# Side-chain edits to a nanobody against a bacterial DUF2892 family protein

The site on this bacterial DUF2892 family protein posed a mixed chemical problem. Its helices carried nonpolar side chains among charged ones, next to an N-terminal loop with exposed backbone. A binder had to cover the nonpolar surface while accommodating polar groups that would otherwise be in water. All structures and binding effects described here were computed, not measured.

Target sequence: MLHAEDRTSRDRVRHSTAPKVNREIDRQTNSNIRRYANSNEEVINRRIAELDQEWDIERVLEANASTLALTGLLLGLTVNRKWLALPTVVLSFLLQHSLQGWCPPLPLFRRLGVRTRGEIDREKYELKALLEGR

Starting nanobody (VHH): QVQLVESGGGLVQAGGSLRLSCAASGYTDSIRLMGWYRQAPGKERELVAGILLYSGITYYADSVKGRFTISRDNAKNTVYLQMNSLKPEDTAVYYCAAHVYRGGFHRYWGQGTQVTVSS

Computed backbone of the complex, before any changes:
Amino acid sequence: MLHAEDRTSRDRVRHSTAPKVNREIDRQTNSNIRRYANSNEEVINRRIAELDQEWDIERVLEANASTLALTGLLLGLTVNRKWLALPTVVLSFLLQHSLQGWCPPLPLFRRLGVRTRGEIDREKYELKALLEGR
Amino acid sequence: QVQLVESGGGLVQAGGSLRLSCAASGYTDSIRLMGWYRQAPGKERELVAGILLYSGITYYADSVKGRFTISRDNAKNTVYLQMNSLKPEDTAVYYCAAHVYRGGFHRYWGQGTQVTVSS
């Protein structure tokens, strides 16, 4: 039986994302691959480099949470202690994500098209296969 | 180890059709891409068509686009090349290739099958 192993099937974020959103992300990924299917090696290698720099969902969540937590901490120490609720809530969401692969902000970022590293790597991998097949 | 066996080649009149088959055996789970290549006498081997096995996305050389169709049957471990509207310039030995990823890409070739298109 011919098949390529699907490493995205083990992704906790995909399991926690609505199937419709996952299908749209996958549809866009396939569209990107088709766009490059007849491109020269230079163009494909530039795309692979762009994919290596693309922020995955983990980096987006970490950057967002860190920024808000630091902002809330500074405001809580300088303006009003009630601002400490912001770091508390944001870091609680980040912990939830670490344990479950889901947190309340996740559906928003996924609907905006933020991919997991596995999803990004699938595009990269198929583009590398295209180069080998020429 | 992956072994590839081509079949379906032969002699056909211009404008006719042939279907090539490539049966894969061995460790087929690691195959990422399968494709067809051809080599005419005195020319270098060139890509004809390929299929990405995860996504199912296909791609073709410009010279065969619209005339040839690559497809797969995962249950039979087989990839097909449907060649329609054949021209004498399509005459070549057609090779199946499988591209396996294990710490890097490795390519396996079939033995080749002759396709001859007469005018």

Residues were numbered sequentially along each chain, with no antibody numbering scheme. Each mutant was made from the current lead, initially the starting nanobody.

1. F105R replaced a CDR3 phenylalanine that lay against target helix residues K128, A129 and E132. Introduced into the binder, the edit lowered predicted affinity and was dropped. Arginine reached only E132, and binder Y101 lost target Y125. A flexible, charged chain probably covered this helix face less well than a ring.

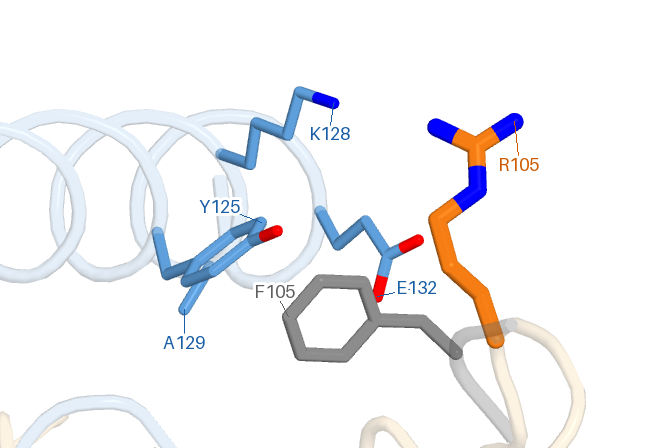
F105R beside target Y125, K128, A129 and E132, with the old side chain gray, the new one orange and target residues blue. Each close-up shows one of several predicted models, with close polar atoms joined by dashes; the text goes by what most predictions agree on, which may be fewer bonds.

2. L53A+S55T changed two CDR2 residues: L53 touched target L2, and S55 hydrogen-bonded to target E126. The mutant was predicted to leave the binder less able to bind and was set aside. T55 kept the bond and added packing against target N30 and E126, while A53 met target M1 instead of L2. Shortening the leucine may have loosened the hold on the N-terminal loop, but neither edit was tested alone.

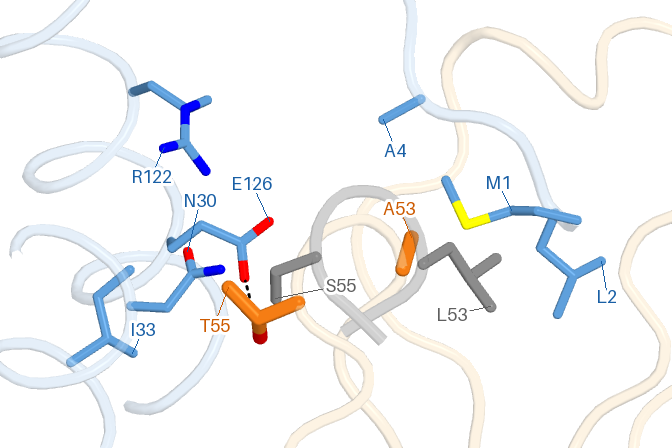
L53A+S55T near target M1, L2, N30 and E126.

3. L52M+Y59F altered CDR2 residues that both rested on target L130, with L52 also touching target E126. The computed effect on affinity was strongly detrimental, and the current lead stayed. The mutant could not be placed reliably on the target, so no contacts explained the loss. Either the branched shape of leucine or the tyrosine hydroxyl might have mattered.

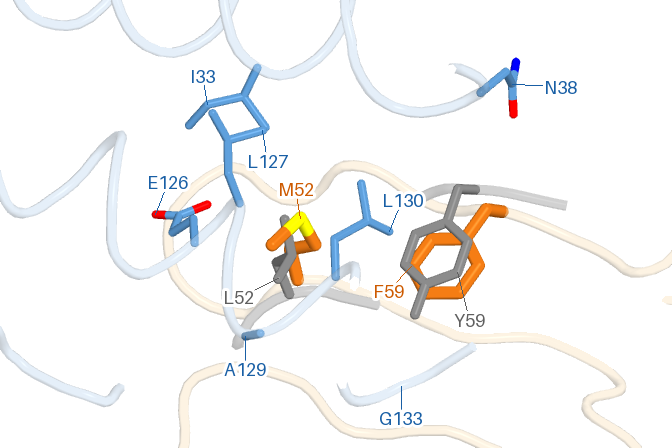
L52M+Y59F with target I33, E126, A129, L130 and G133.

4. R107K exchanged a CDR3 arginine that hydrogen-bonded to the backbone of target E132. The mutant showed essentially unchanged binding in the model and was not adopted. Lysine made no lasting contact, while binder L33 picked up target G133. The arginine's bond therefore seemed dispensable, at least with the positive charge preserved.

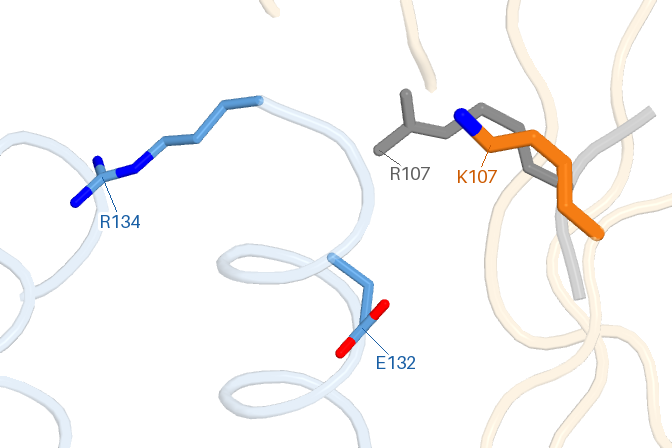
R107K near target E132 and R134.

5. F105I put a branched aliphatic residue in place of the CDR3 ring covering target K128, A129 and E132. The verdict was reduced predicted binding, and the edit was discarded. Isoleucine touched only E132, and elsewhere binder M34 lost target L2 and binder Y54 lost target D6. Hydrophobicity alone was apparently insufficient at this position.

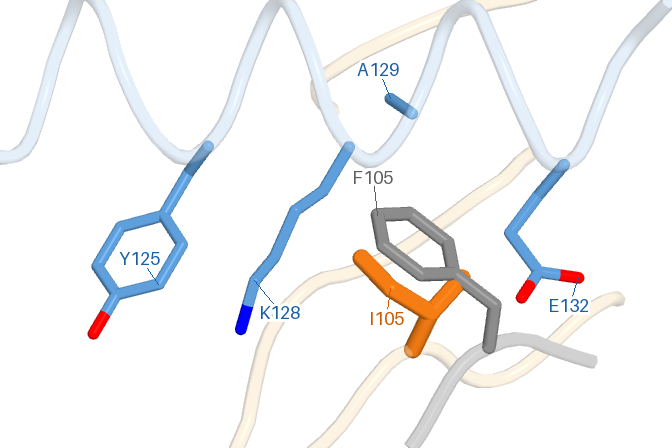
F105I against target Y125, K128, A129 and E132.

6. Y54K+R107E changed CDR2 and CDR3. Y54 had nestled among target A4, D6, R122 and E126, hydrogen-bonding to D6 and T8, and R107 had bonded to the backbone of target E132. As far as modelled binding went, the pair was severely detrimental and was rejected. The binder shifted, K54 retained only R122 and E126, and E107 found no stable partner. Lysine probably failed to bridge the target's loop and helix, and glutamate may have been repelled by E132.

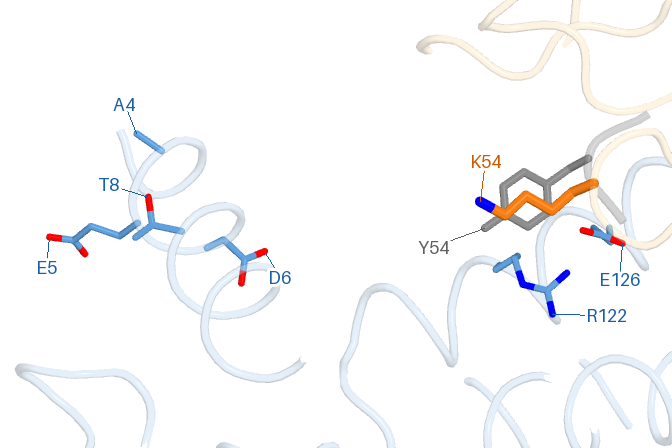
Y54K among target A4, D6, T8, R122 and E126.

7. L53R placed a charge where the CDR2 leucine touched target L2. Once in the binder, it left predicted affinity about the same, and the current lead was retained. The binder settled differently, with R53 and Y54 making backbone hydrogen bonds to target E126, while contacts with target L2 and D6 were lost. The new bonds may have offset those losses.

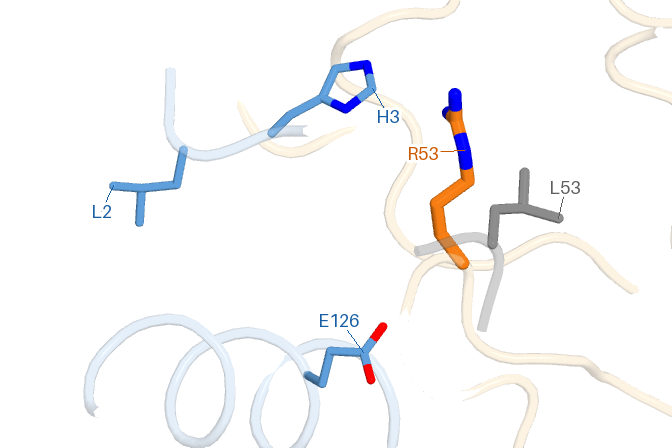
L53R with target L2, H3 and E126.

8. F105H set a smaller, more polar ring at the CDR3 position facing target K128, A129 and E132. The mutant was expected to be about as able to bind as the current lead, which stayed. Histidine touched only E132, as arginine and isoleucine had, so its better showing suggested that a flat aromatic ring mattered. A new hydrogen bond from binder Y59 to the backbone of target G133 may also have compensated.

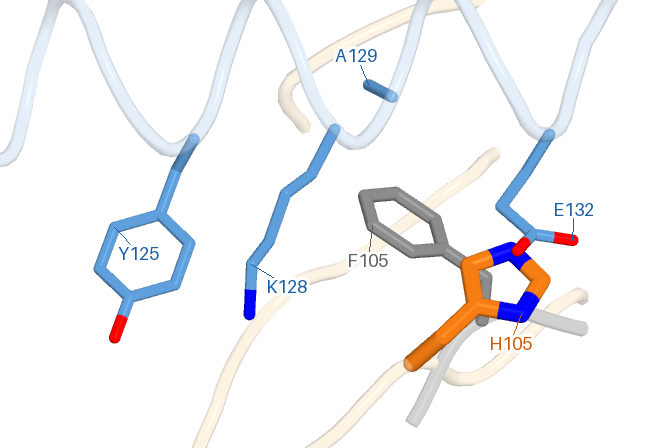
F105H beside target Y125, K128, A129 and E132.

9. S55R+F105I replaced the CDR2 serine bonded to target E126 and the CDR3 ring on target K128, A129 and E132. The predicted effect on affinity was a large loss, and neither edit was kept. No trustworthy binding geometry emerged. The loss exceeded that of F105I alone, hinting that arginine was too bulky for the serine's place despite the nearby glutamate.

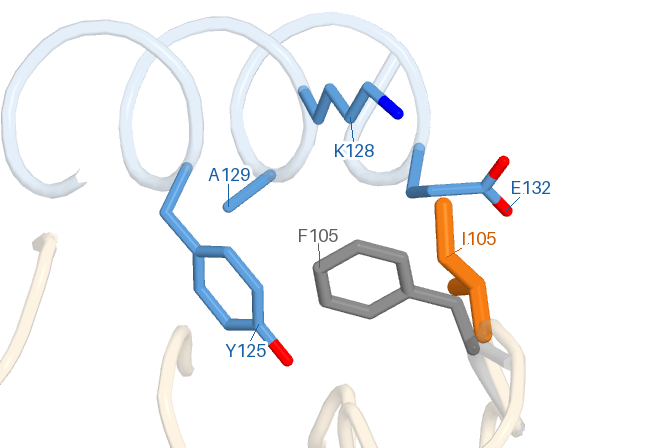
F105I, with the mutant overlaid on the earlier design's pose, beside target Y125, K128, A129 and E132.

10. Y101M+R107N changed two CDR3 residues: Y101 leaned on target Y125, and R107 bonded to the backbone of target E132. The mutant showed greatly reduced binding in the prediction and was dropped. Its placement was too uncertain for contacts to be read. Because R107K had shed the backbone bond at no evident cost, loss of the tyrosine pairing was a plausible cause, though asparagine also removed a charge.

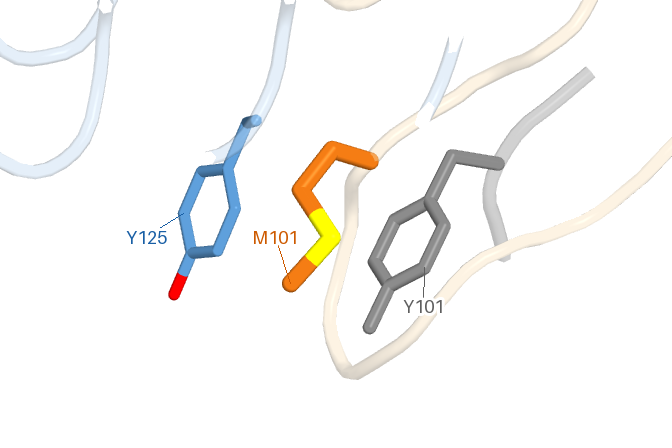
Y101M next to target Y125.

11. D29H+Y54R altered a CDR1 aspartate that only grazed the target's N-terminal loop, along with the CDR2 tyrosine linking target A4, D6 and T8 to R122 and E126. The computed verdict was reduced binding, so the current lead stood. H29 formed a backbone-to-backbone hydrogen bond with target E5, and R54 a salt bridge with target D6. However, R54 also lay close to target R14 and R122, whose repulsion may have outweighed those gains.

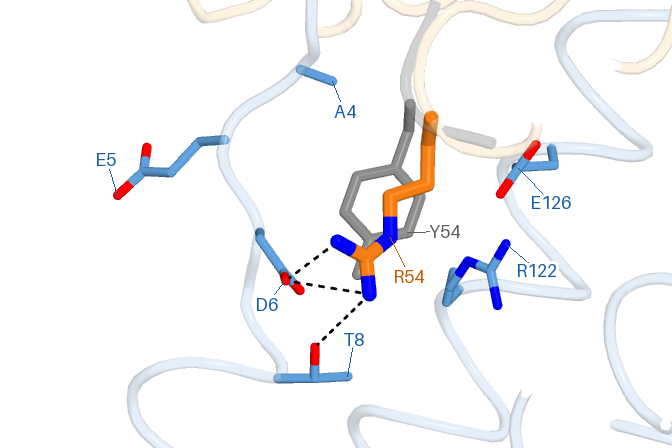
Y54R among target A4, D6, T8, R122 and E126.

12. L33W+F105M enlarged the CDR1 leucine touching target A129 and removed the CDR3 ring over target K128, A129 and E132. For predicted binding, the combination was highly detrimental and was not carried forward. The model gave no dependable complex to inspect. Tryptophan may have crowded A129 while methionine lacked the ring's flat face, but the two effects could not be separated.

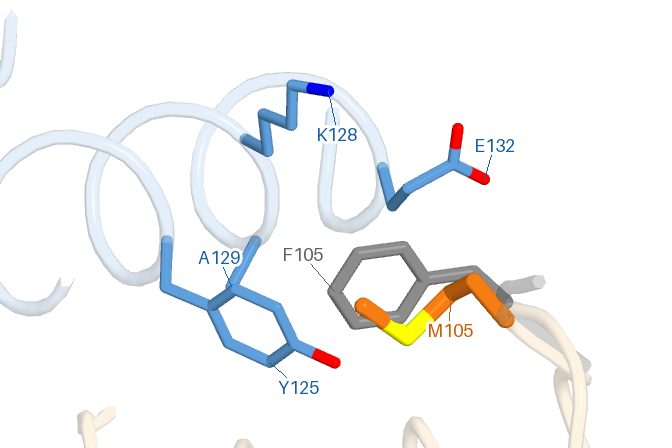
F105M, with the mutant overlaid on the earlier design's pose, near target Y125, K128, A129 and E132.

13. S30T+I57M changed a CDR1 serine with no persistent target contact and a CDR2 isoleucine seated on target helix residues N30, I33 and R34. Introduced together, the edits compromised predicted affinity and were discarded. T30 remained unengaged, while M57 kept R34 but traded N30 and I33 for target A37 and L130. The longer, unbranched chain possibly fitted that patch less well, although it was not tested alone.

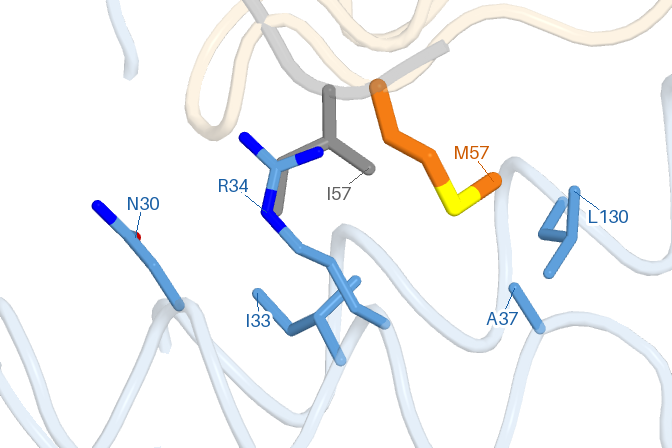
I57M with target N30, I33, R34, A37 and L130.

14. T28I+F105W replaced a CDR1 threonine hydrogen-bonded to the backbone of target M1 and enlarged the CDR3 ring on target K128, A129 and E132. The mutant was predicted to leave the binder better able to bind, and it became the current lead. I28 packed against M1 in place of the hydrogen bond, and W105 lay on A129 and E132. Either the nonpolar contact or the broader aromatic face could have supplied the gain.

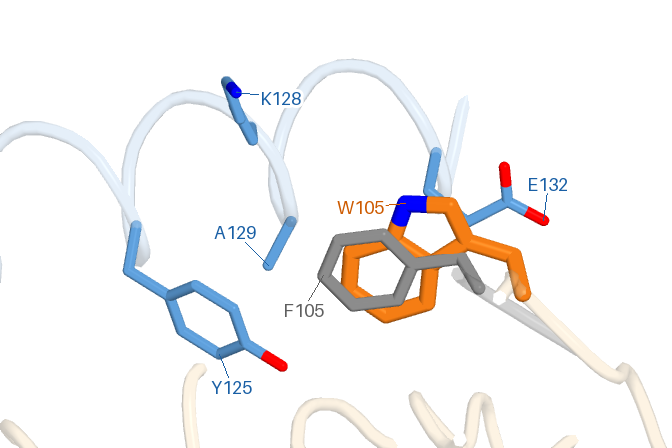
F105W against target Y125, K128, A129 and E132.

15. H99I changed a CDR3 histidine that touched target E132 and G133 in the current lead. The expected effect on affinity was beneficial, and the edit was carried forward with T28I+F105W. Isoleucine kept both partners, while binder L33 gained target L130 and binder Y54 regained its hydrogen bond to target T8. Because glycine leaves a helix surface open, a compact nonpolar side chain may have seated more snugly there and helped the other loops settle.

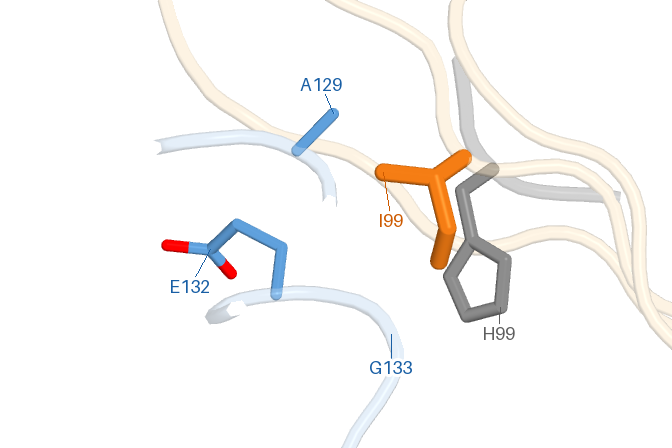
H99I beside target A129, E132 and G133.

16. I57V trimmed a carbon from the CDR2 residue on target N30, I33 and R34. The mutant showed little change in computed binding, and the current lead kept its isoleucine. Valine held I33 and R34 but lost N30, and binder L33 let go of target L130. A short branched side chain apparently preserved the useful part of the packing.

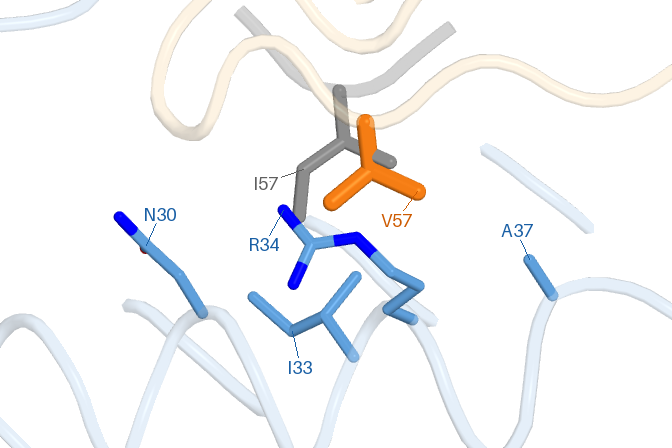
I57V near target N30, I33, R34 and A37.

17. Y54Q+W105H replaced aromatic residues in CDR2 and CDR3. In the current lead, Y54 contacted target A4, E5, D6, T8, R122 and E126, and W105 spanned target Y125, K128, A129 and E132. The verdict was sharply reduced predicted binding, and both edits were rejected. Q54 kept only R122 and E126, and H105 only E132. Histidine had earlier matched phenylalanine, which pointed toward the lost tyrosine bridge, but giving up tryptophan may also have contributed.

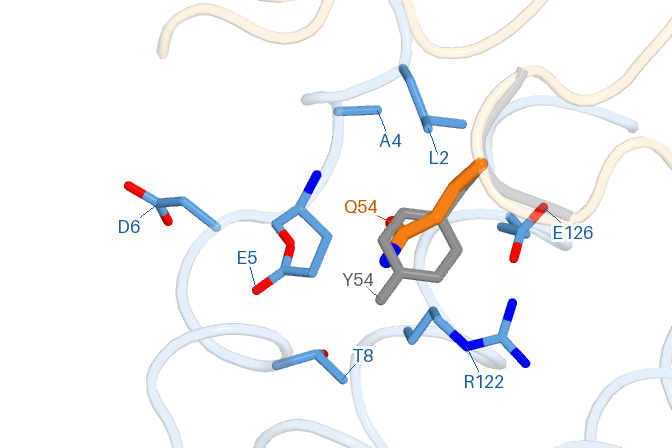
Y54Q among target A4, E5, D6, T8, R122 and E126.

The best design overall was T28I+H99I+F105W. It was predicted to bind far better than the starting nanobody, with moderate confidence in the modelled interface.

Final sequence: QVQLVESGGGLVQAGGSLRLSCAASGYIDSIRLMGWYRQAPGKERELVAGILLYSGITYYADSVKGRFTISRDNAKNTVYLQMNSLKPEDTAVYYCAAIVYRGGWHRYWGQGTQVTVSS

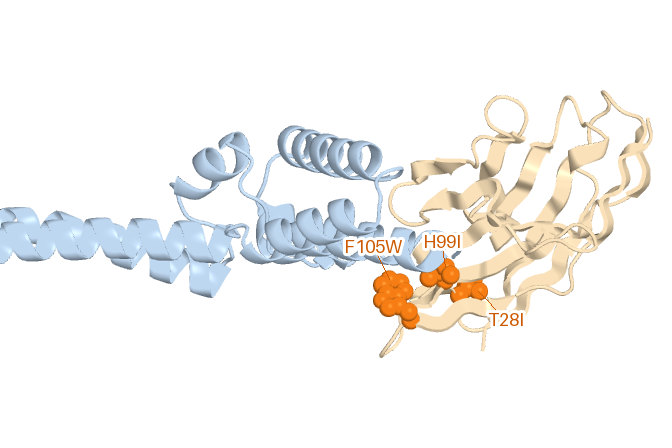
The whole final complex, with the target pale blue, the binder pale orange and side chains that differ from the start as orange spheres.

Along the target's C-terminal helix, the predictions favored aromatic and compact nonpolar side chains. Binder position 105 did best with a ring: tryptophan appeared in the best design, histidine was tolerated in place of phenylalanine, and arginine and isoleucine were disfavored. Isoleucine at binder position 99, against target E132 and G133, was the only gain traced to a single edit. Binder L33, L52, Y59 and Y101 completed the cover over target Y125, A129 and L130, and every paired edit involving them fared badly.

At the target's N-terminal end, the predictions favored tyrosine at binder position 54, where it could pack against R122 and E126 while hydrogen-bonding to D6 and T8, although it was only ever replaced alongside another edit. The best design also had a nonpolar I28 on target M1, a small hydrogen-bonding S55 at target E126 and a branched I57 on target I33 and R34. Binder positions 53 and 107 accepted arginine and lysine, respectively. The changes to avoid, by these predictions, were replacing interface rings with flexible chains and adding positive charge at binder positions 54, 55 or 105, even with an acidic target residue close by.